Biochemist: The target is 3-hydroxyacyl-ACP dehydratase from Elusimicrobiaceae.

Target sequence: MSLETALKNCFTGRRENRFLYLIPPGFPAFEGHFPGNPLLPAVCQTGLCADALSRQEGKPLEISAVARAKFMRPVLPGAQVQITLTPRPDGKTLCELADPISGQKFSQIIVQVKERV

Starting antibody Fv, with heavy (HC) and light (LC) chains each numbered sequentially: VH: QVQLQESGPGLVAPSQSLSITCTVSGFSLTDYVVNWVRQPPGKGLEWLGMILPGGATYYNSALKSRLSISKDNSKSQVFLKMNSLHTDDTARYYCARSDILRMAYWGQGTTLTVSS VL: DIVLTQSPASLSASVGETVTITCRASGNVRNYVAWYQQKQGKSPQLLVYYYSKLADGVPSRFSGSGSGTQYSLKINSLQPEDFGSYYCQHVVDFVTTFGGGTKLEIK

This is the structural model for those sequences.
């Protein structure tokens, strides 16, 4: 199973511009990242942003650039992640990853996307 | 407005199979989880399983060998199938929408009686 | 699988009283606990999720608390519409379990 497919399979719900994911303890990217201290890699977090944007726009999108990324807290095995998408005046999108219930922030990622052909 | 409605056979004989349909409206099955929950007369709630937006299914481990959950996104329908029925399967069967942690929308339920 | 043990199984109380219902988990549920109310002949209704968050439209006389393996639902100043059955529920790793329920009856 590809990492992209595994990330898509974590999706559990949507409310307007908010997209919910549950990252299972057995998620493939935890293996080797890191032994004894499993954390969701940054590339998986940007992959979730691409998935959320593709769902919002109703078409396959891929990230063409990451303009800025700030990681405040690790996403641990079993975490629920809410991704909030906010359009920016410059045409990029702010992706805010947070615990949907406590509001505790994981990361903020500003991305530019293009349609996957 | 979000609605879920269960429909089933009402009465079945032991050893036969159950098929119950949950018809939803006001949301897309590609956006939410649907759970199946049952309640025997005078007893508590028992989670049976769920189907995720992407089609992955999870089941109550005690019942998993007899259960199958599937859906048709285009028809807005979720299906519960249960094999090898016995009288202990007599219950009210509900479907409920969730985002995993919160089952905020429930159908009215449909009663299944397993009796000869 | 995690088992939820609710206590008491039944409880009698008068309008205006404060009651507490408890839910004990056989393992750590990381605060992913919800509480449901079910009135006779009706479907369950969500009251509390993530141990302490009130669902939309739920009166503030309801409150949830707890941590680790011990969780509680408190109902202050009982109203006539609060009588019925209450269930705790957890989710861990896509597996859901309900507690055995607590029947709250009018004294």
């Amino acid at each position: 199973m590809s990492l992209e497919t595994a990330l898509k399979n974590c999706f559990t719900g949507r409310r307007e511009n908010r997209f919910l994911y549950l990252i299972p303890p057995g998620f493939p990217a935890f293996e080797g990242h890191f032994p004894g201290n499993p954390l969701l890699p940054a590339v998986c977090q940007t992959g979730l942003c691409a998935d959320a944007l593709s769902r919002q726009e109703g078409k396959p999108l891929e990230i063409s650039a990451v303009a800025r990324a700030k990681f405040m807290r690790p996403v641990l095995p079993g975490a629920q992640v809410q991704i909030t998408l906010t359009p920016r005046p410059d045409g990029k999108t702010l992706c805010e990853l947070a615990d949907p219930i406590s509001g505790q922030k994981f990361s903020q990622i500003i991305v530019q996307v293009k349609e996957r052909v | 407005q979000v609605q879920l409605q269960e429909s089933g056979p009402g009465l079945v004989a032991p050893s036969q199979s159950l098929s119950i349909t949950c018809t939803v409206s006001g949301f897309s099955l590609t956006d939410y989880v649907v759970n199946w929950v049952r309640q025997p007369p005078g007893k508590g709630l028992e989670w049976l399983g769920m189907i995720l937006p992407g089609g992955a299914t999870y089941y109550n481990s005690a019942l998993k060998s007899r259960l199958s959950i599937s859906k048709d996104n285009s028809k807005s329908q979720v299906f519960l199938k249960m094999n090898s029925l016995h009288t202990d399967d007599t219950a009210r069967y509900y479907c409920a929408r969730s985002d995993i942690l919160r089952m905020a929308y429930w159908g009215q339920g449909t009663t299944l009686t397993v009796s000869s | 699988d995690i088992v939820l043990t609710q206590s008491p199984a039944s409880l009698s109380a008068s309008v205006g009283e404060t009651v507490t219902i408890t839910c004990r988990a056989s393992g750590n549920v990381r605060n992913y606990v919800a509480w449901y109310q079910q009135k006779q002949g009706k479907s369950p209704q969500l009251l509390v999720y993530y141990y302490s968050k009130l669902a939309d439209g739920v009166p503030s006389r309801f409150s949830g608390s707890g941590s680790g393996t011990q969780y509680s639902l408190k109902i202050n100043s009982l109203q006539p519409e609060d009588f019925g059955s209450y269930y705790c529920q957890h989710v861990v790793d896509f597996v859901t379990t309900f507690g055995g329920g607590t029947k709250l009856e009018i004294k």

Structural biologist: The structures and binding changes here are all computed predictions, not experimental observations.

Biochemist: HC Pro53, in CDR-H2, rests against the target's Phe11 and Thr12. Would P53M hurt binding?

Structural biologist: Yes, it's predicted to hurt badly. The model finds no reliable placement for this candidate. Proline's compact ring may fit the site, or shape the loop, in a way flexible methionine cannot.

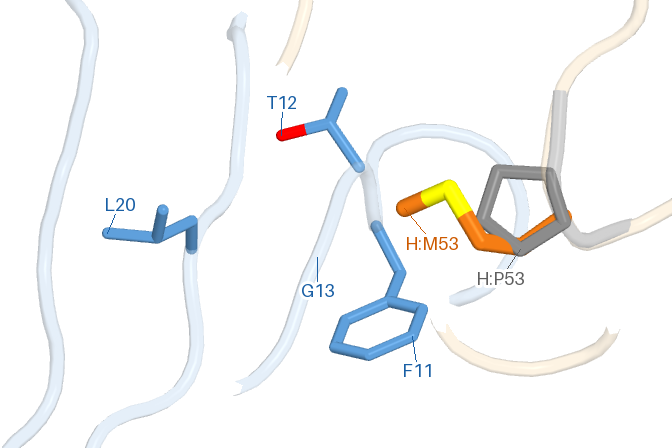
HC P53M overlaid on the template's pose near Phe11, Thr12, Gly13 and Leu20, with the old side chain gray, the new one orange and target residues blue. Each close-up shows one of several predicted models, with close polar atoms joined by dashes; the description keeps to bonds found in a majority of the models.

Biochemist: Next door, HC Gly54 has no consistent contact with the target. Is G54E favourable or unfavourable?

Structural biologist: Strongly favourable, by prediction. Glu54 lies against the target's Lys8 and forms a salt bridge with Arg55, so an acid probably suits this basic patch. HC Asp99 also gains a backbone hydrogen bond to the target's Thr12, while HC Ile100 loses touch with Leu22. This candidate becomes the template.

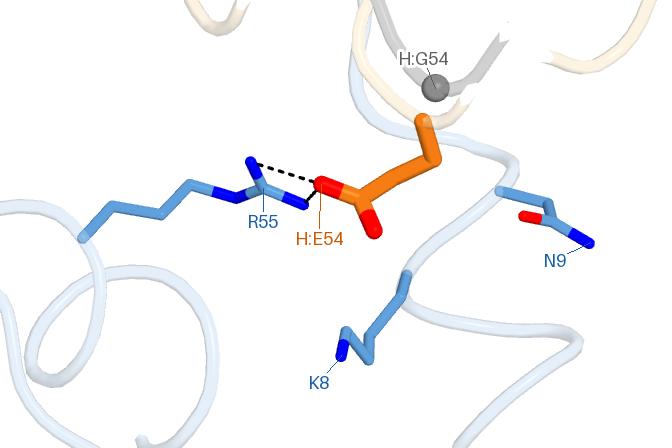
HC G54E with the target's Lys8, Asn9 and Arg55.

Biochemist: Back at HC Pro53, against the target's Phe11 and Thr12, which way would P53Y move binding?

Structural biologist: Sharply downward, the model says, and no dependable binding mode emerges. Tyrosine could in principle pair with phenylalanine, but it may be too large here, and it gives up proline's backbone constraint.

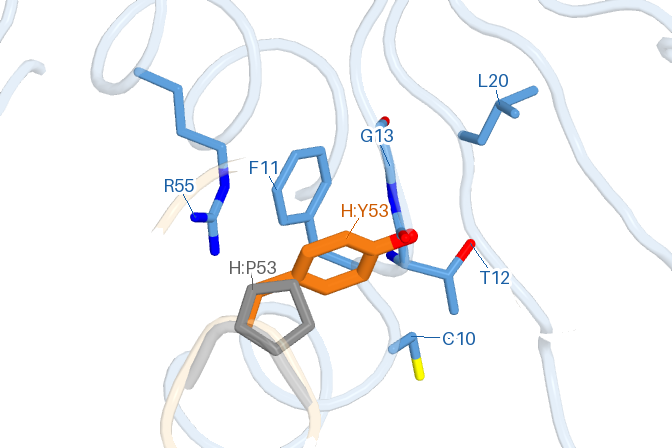
HC P53Y overlaid on the template's pose near the target's Cys10, Phe11, Thr12, Gly13, Leu20 and Arg55.

Biochemist: HC Val33, in CDR-H1, touches the target's Thr12. Does V33H weaken or strengthen the association?

Structural biologist: It's expected to weaken it greatly. The complex is too uncertain to read contacts from, but a larger, polar ring plausibly fits poorly where valine meets the threonine.

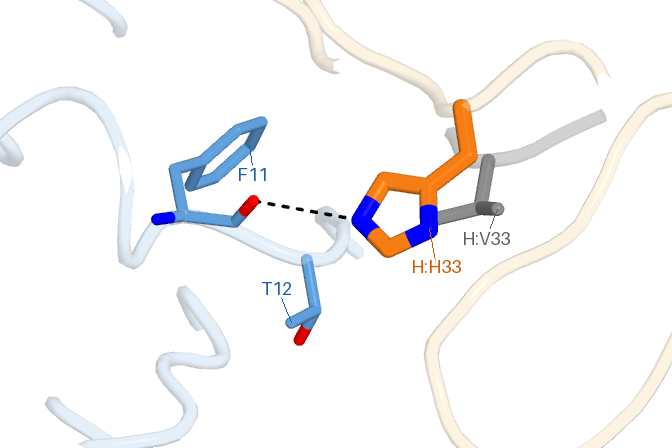
HC V33H with the target's Phe11 and Thr12.

Biochemist: With HC P53D replacing the proline that meets the target's Phe11 and Thr12, would the binder hold on more firmly?

Structural biologist: No, far less firmly in the prediction, again without a trustworthy placement. Small, charged aspartate fares like methionine and tyrosine, so bulk alone can't be the explanation. Proline's own shape or rigidity probably matters.

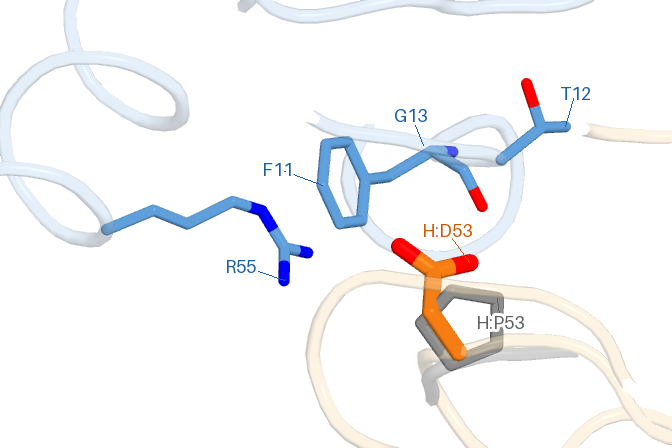
HC P53D overlaid on the template's pose near the target's Phe11, Thr12, Gly13 and Arg55.

Biochemist: HC Ala56, also in CDR-H2, makes no lasting target contact. Would A56V hurt?

Structural biologist: No, the model says it should help. Val56 reaches the target's Asn9, and its extra methyl groups likely fill space that alanine leaves empty. The replacement joins G54E in the template.

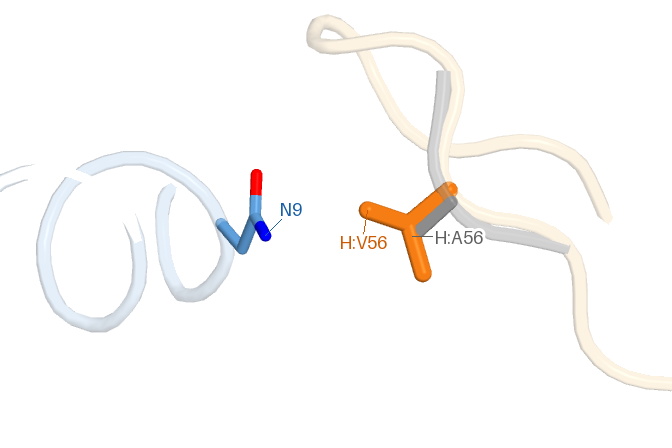
HC A56V with the target's Asn9.

Biochemist: LC Tyr32, in CDR-L1, leans on the target's Gln80. How do you rate Y32R?

Structural biologist: Favourable, as computed. Arg32 keeps the Gln80 contact and hydrogen-bonds to the backbone of the target's Gly78, probably because a long donor can reach the exposed carbonyl. LC Arg30 also gains a hydrogen bond to the backbone of the target's Pro77, and HC Leu101 now meets Leu20. The template takes this replacement too.

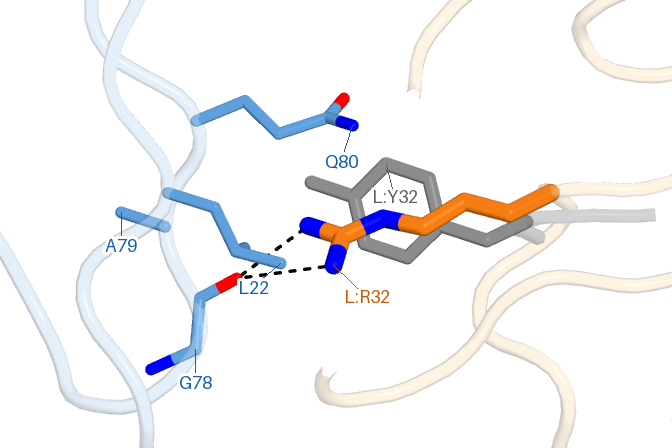
LC Y32R with the target's Leu22, Gly78, Ala79 and Gln80.

Biochemist: HC Asp31, in CDR-H1, lies against the target's Arg14, and their backbones share a hydrogen bond. In what direction, if any, would D31L move binding?

Structural biologist: Steeply downward, by prediction. Leu31 keeps both interactions and even adds the target's Phe11. But in CDR-H3, HC Asp99 loses its hydrogen bond to the target's Thr12, and both it and HC Leu101 leave Leu20. Aspartate's charge may complement Arg14 and help seat the whole interface.

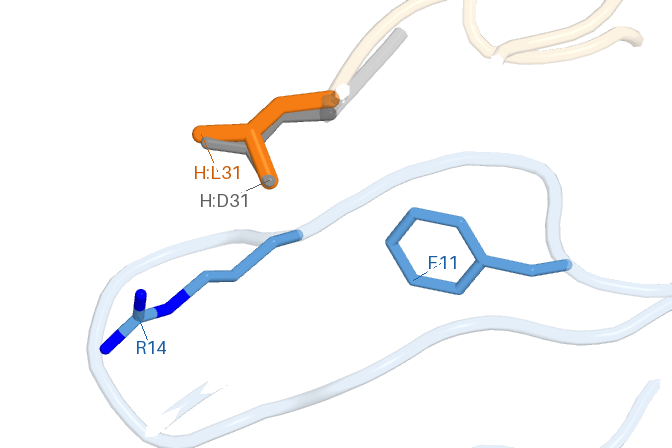
HC D31L with the target's Phe11 and Arg14.

Biochemist: Its neighbour, HC Thr30, only grazes the target's Phe11 and Arg55. Does T30D weaken or strengthen binding?

Structural biologist: Neither, in the model. Asp30 stays just as peripheral, probably too far from Arg55 for its charge to count. HC Glu54 picks up a contact with the target's Asn9, but the template stands.

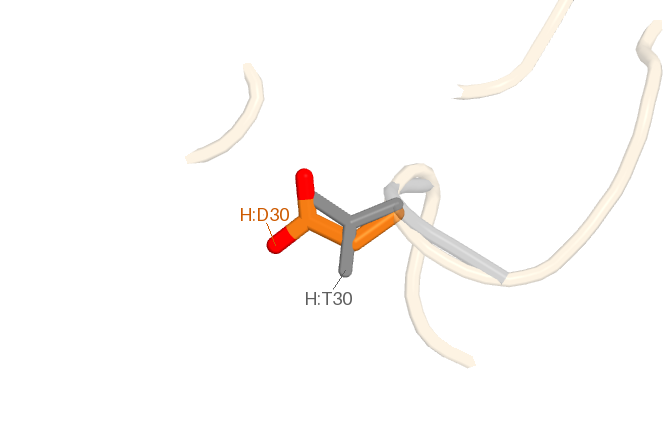
HC T30D, with no target residue near enough to draw.

Biochemist: LC Arg30 hydrogen-bonds to the backbone of the target's Pro77. Would the binder grip more firmly with R30A?

Structural biologist: No, it's predicted to hold about as firmly as before. Ala30 makes no stable contact, so that bond seems dispensable, perhaps because water can substitute for it. The template keeps arginine.

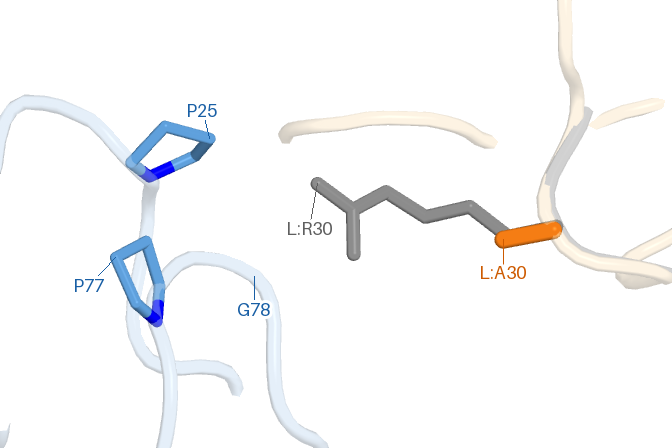
LC R30A with the target's Pro25, Pro77 and Gly78.

Biochemist: Returning to HC Asp31, with its contact and backbone bond to the target's Arg14, would D31K hurt?

Structural biologist: Yes, severely, according to the model, which cannot settle on a bound arrangement. Lysine removes the acid, as leucine does, and puts a positive charge beside Arg14, where repulsion is likely.

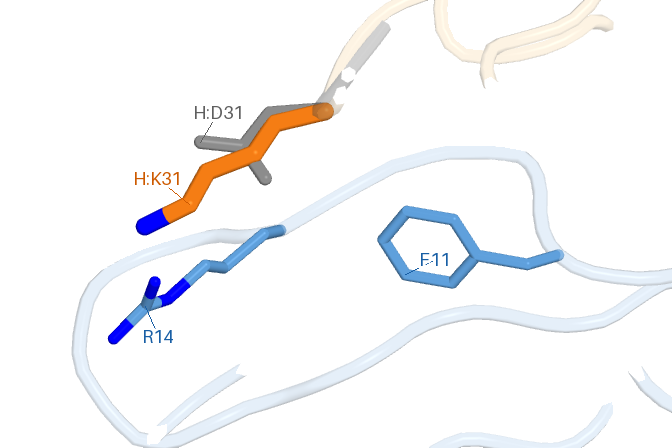
HC D31K overlaid on the template's pose near the target's Phe11 and Arg14.

Biochemist: LC Asp93, in CDR-L3, sits against the target's Pro25. Is D93W favourable or unfavourable?

Structural biologist: Neither; the prediction looks neutral. Trp93 touches both Pro25 and Gly78 of the target. However, HC Glu54 loses its close packing against Arg55, LC Arg30 its bond to Pro77, and LC Phe94 its contact with Thr12. Gains and losses may cancel, and the template is unchanged.

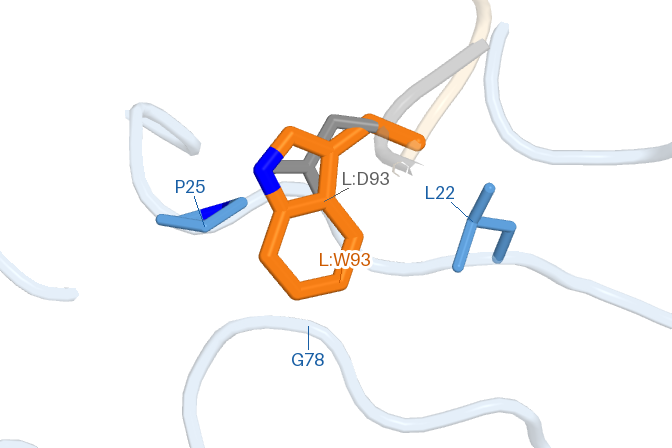
LC D93W with the target's Leu22, Pro25 and Gly78.

Biochemist: Where would HC D31T take binding, given that Asp31 adjoins and hydrogen-bonds to the target's Arg14?

Structural biologist: Far downward, as modelled. Thr31 merely brushes the target's Phe11 through Arg14, and the backbone bond is gone. HC Asp99 loses the target's Thr12 and Leu20, and HC Glu54 packs less closely with Arg55, although LC Arg30 gains Gly78. Hydrophobic, basic and small polar replacements all fall short, which suggests the acid itself matters.

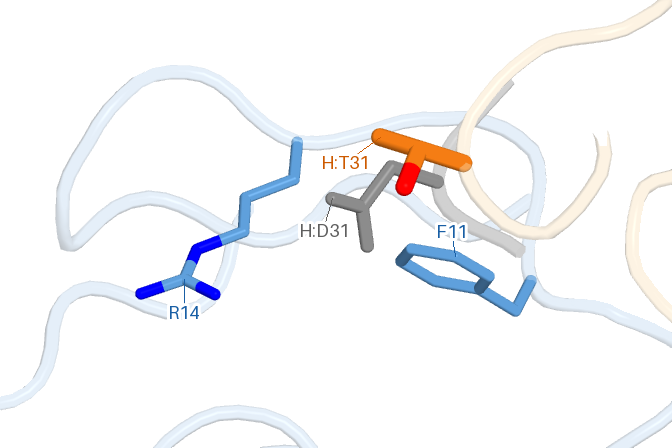
HC D31T with the target's Phe11 and Arg14.

Biochemist: HC Ile100, in CDR-H3, contacts the target's Thr12. Does I100M weaken or strengthen the association?

Structural biologist: It's expected to do neither. Met100 keeps Thr12 and adds a backbone hydrogen bond to the target's Gln80, while HC Glu54 loses packing against Arg55. Either hydrophobic side chain seems adequate, and the template retains isoleucine.

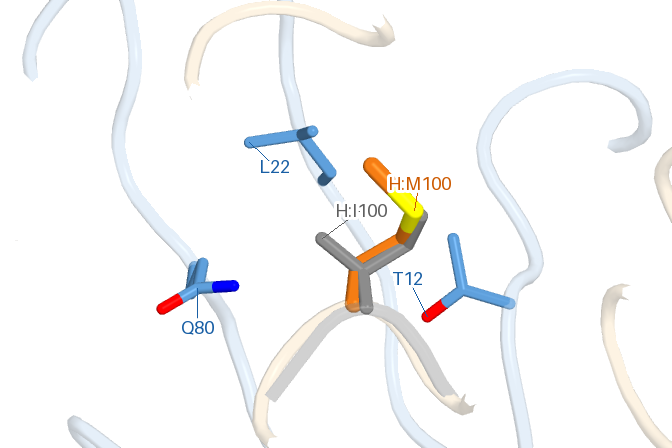
HC I100M with the target's Thr12, Leu22 and Gln80.

Biochemist: HC Thr30 skims the target's Phe11 and Arg55. Would T30L give a firmer hold?

Structural biologist: No, the computed hold is about the same. Leu30 hardly reaches either residue, and HC Glu54 again picks up the target's Asn9. With an acid and a hydrophobe both neutral, this position probably lies too far out to matter. The template stays.

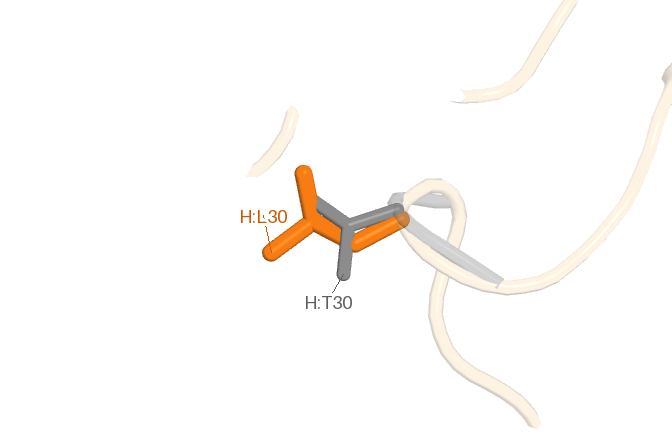
HC T30L, with no target residue close enough to show.

Biochemist: Which design comes out best overall?

Structural biologist: The one carrying HC G54E, HC A56V and LC Y32R. It's predicted to bind far better than the starting antibody, with a confidently modelled interface.

Its sequence: VH: QVQLQESGPGLVAPSQSLSITCTVSGFSLTDYVVNWVRQPPGKGLEWLGMILPEGVTYYNSALKSRLSISKDNSKSQVFLKMNSLHTDDTARYYCARSDILRMAYWGQGTTLTVSS VL: DIVLTQSPASLSASVGETVTITCRASGNVRNRVAWYQQKQGKSPQLLVYYYSKLADGVPSRFSGSGSGTQYSLKINSLQPEDFGSYYCQHVVDFVTTFGGGTKLEIK

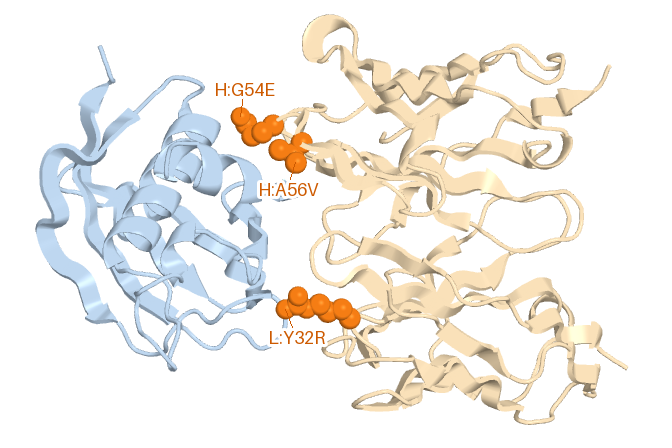
The whole final complex, with the target pale blue, the binder pale orange and side chains that differ from the start as orange spheres.

Biochemist: So what does this target want from a binder?

Structural biologist: The predictions favour preserving the grip on the target's Phe11 to Arg14 stretch: aspartate at HC 31 beside Arg14, compact valine at HC 33 on Thr12, and proline at HC 53 on Phe11 and Thr12. Around that, they favour glutamate at HC 54 for Lys8 and Arg55, valine at HC 56 for Asn9, and arginine at LC 32 for the Gly78 backbone and Gln80.

HC Leu101, LC Tyr50 and LC Phe94 add contacts with the target's hydrophobic Leu20, Ile101 and Leu22 respectively, though no candidate tests them. HC 30, HC 100, LC 30 and LC 93 tolerate the replacements tried without predicted gain. The things to avoid are replacing HC Pro53, putting a bulky polar ring at HC 33, and giving up the acid at HC 31, even for a side chain that touches more of the target.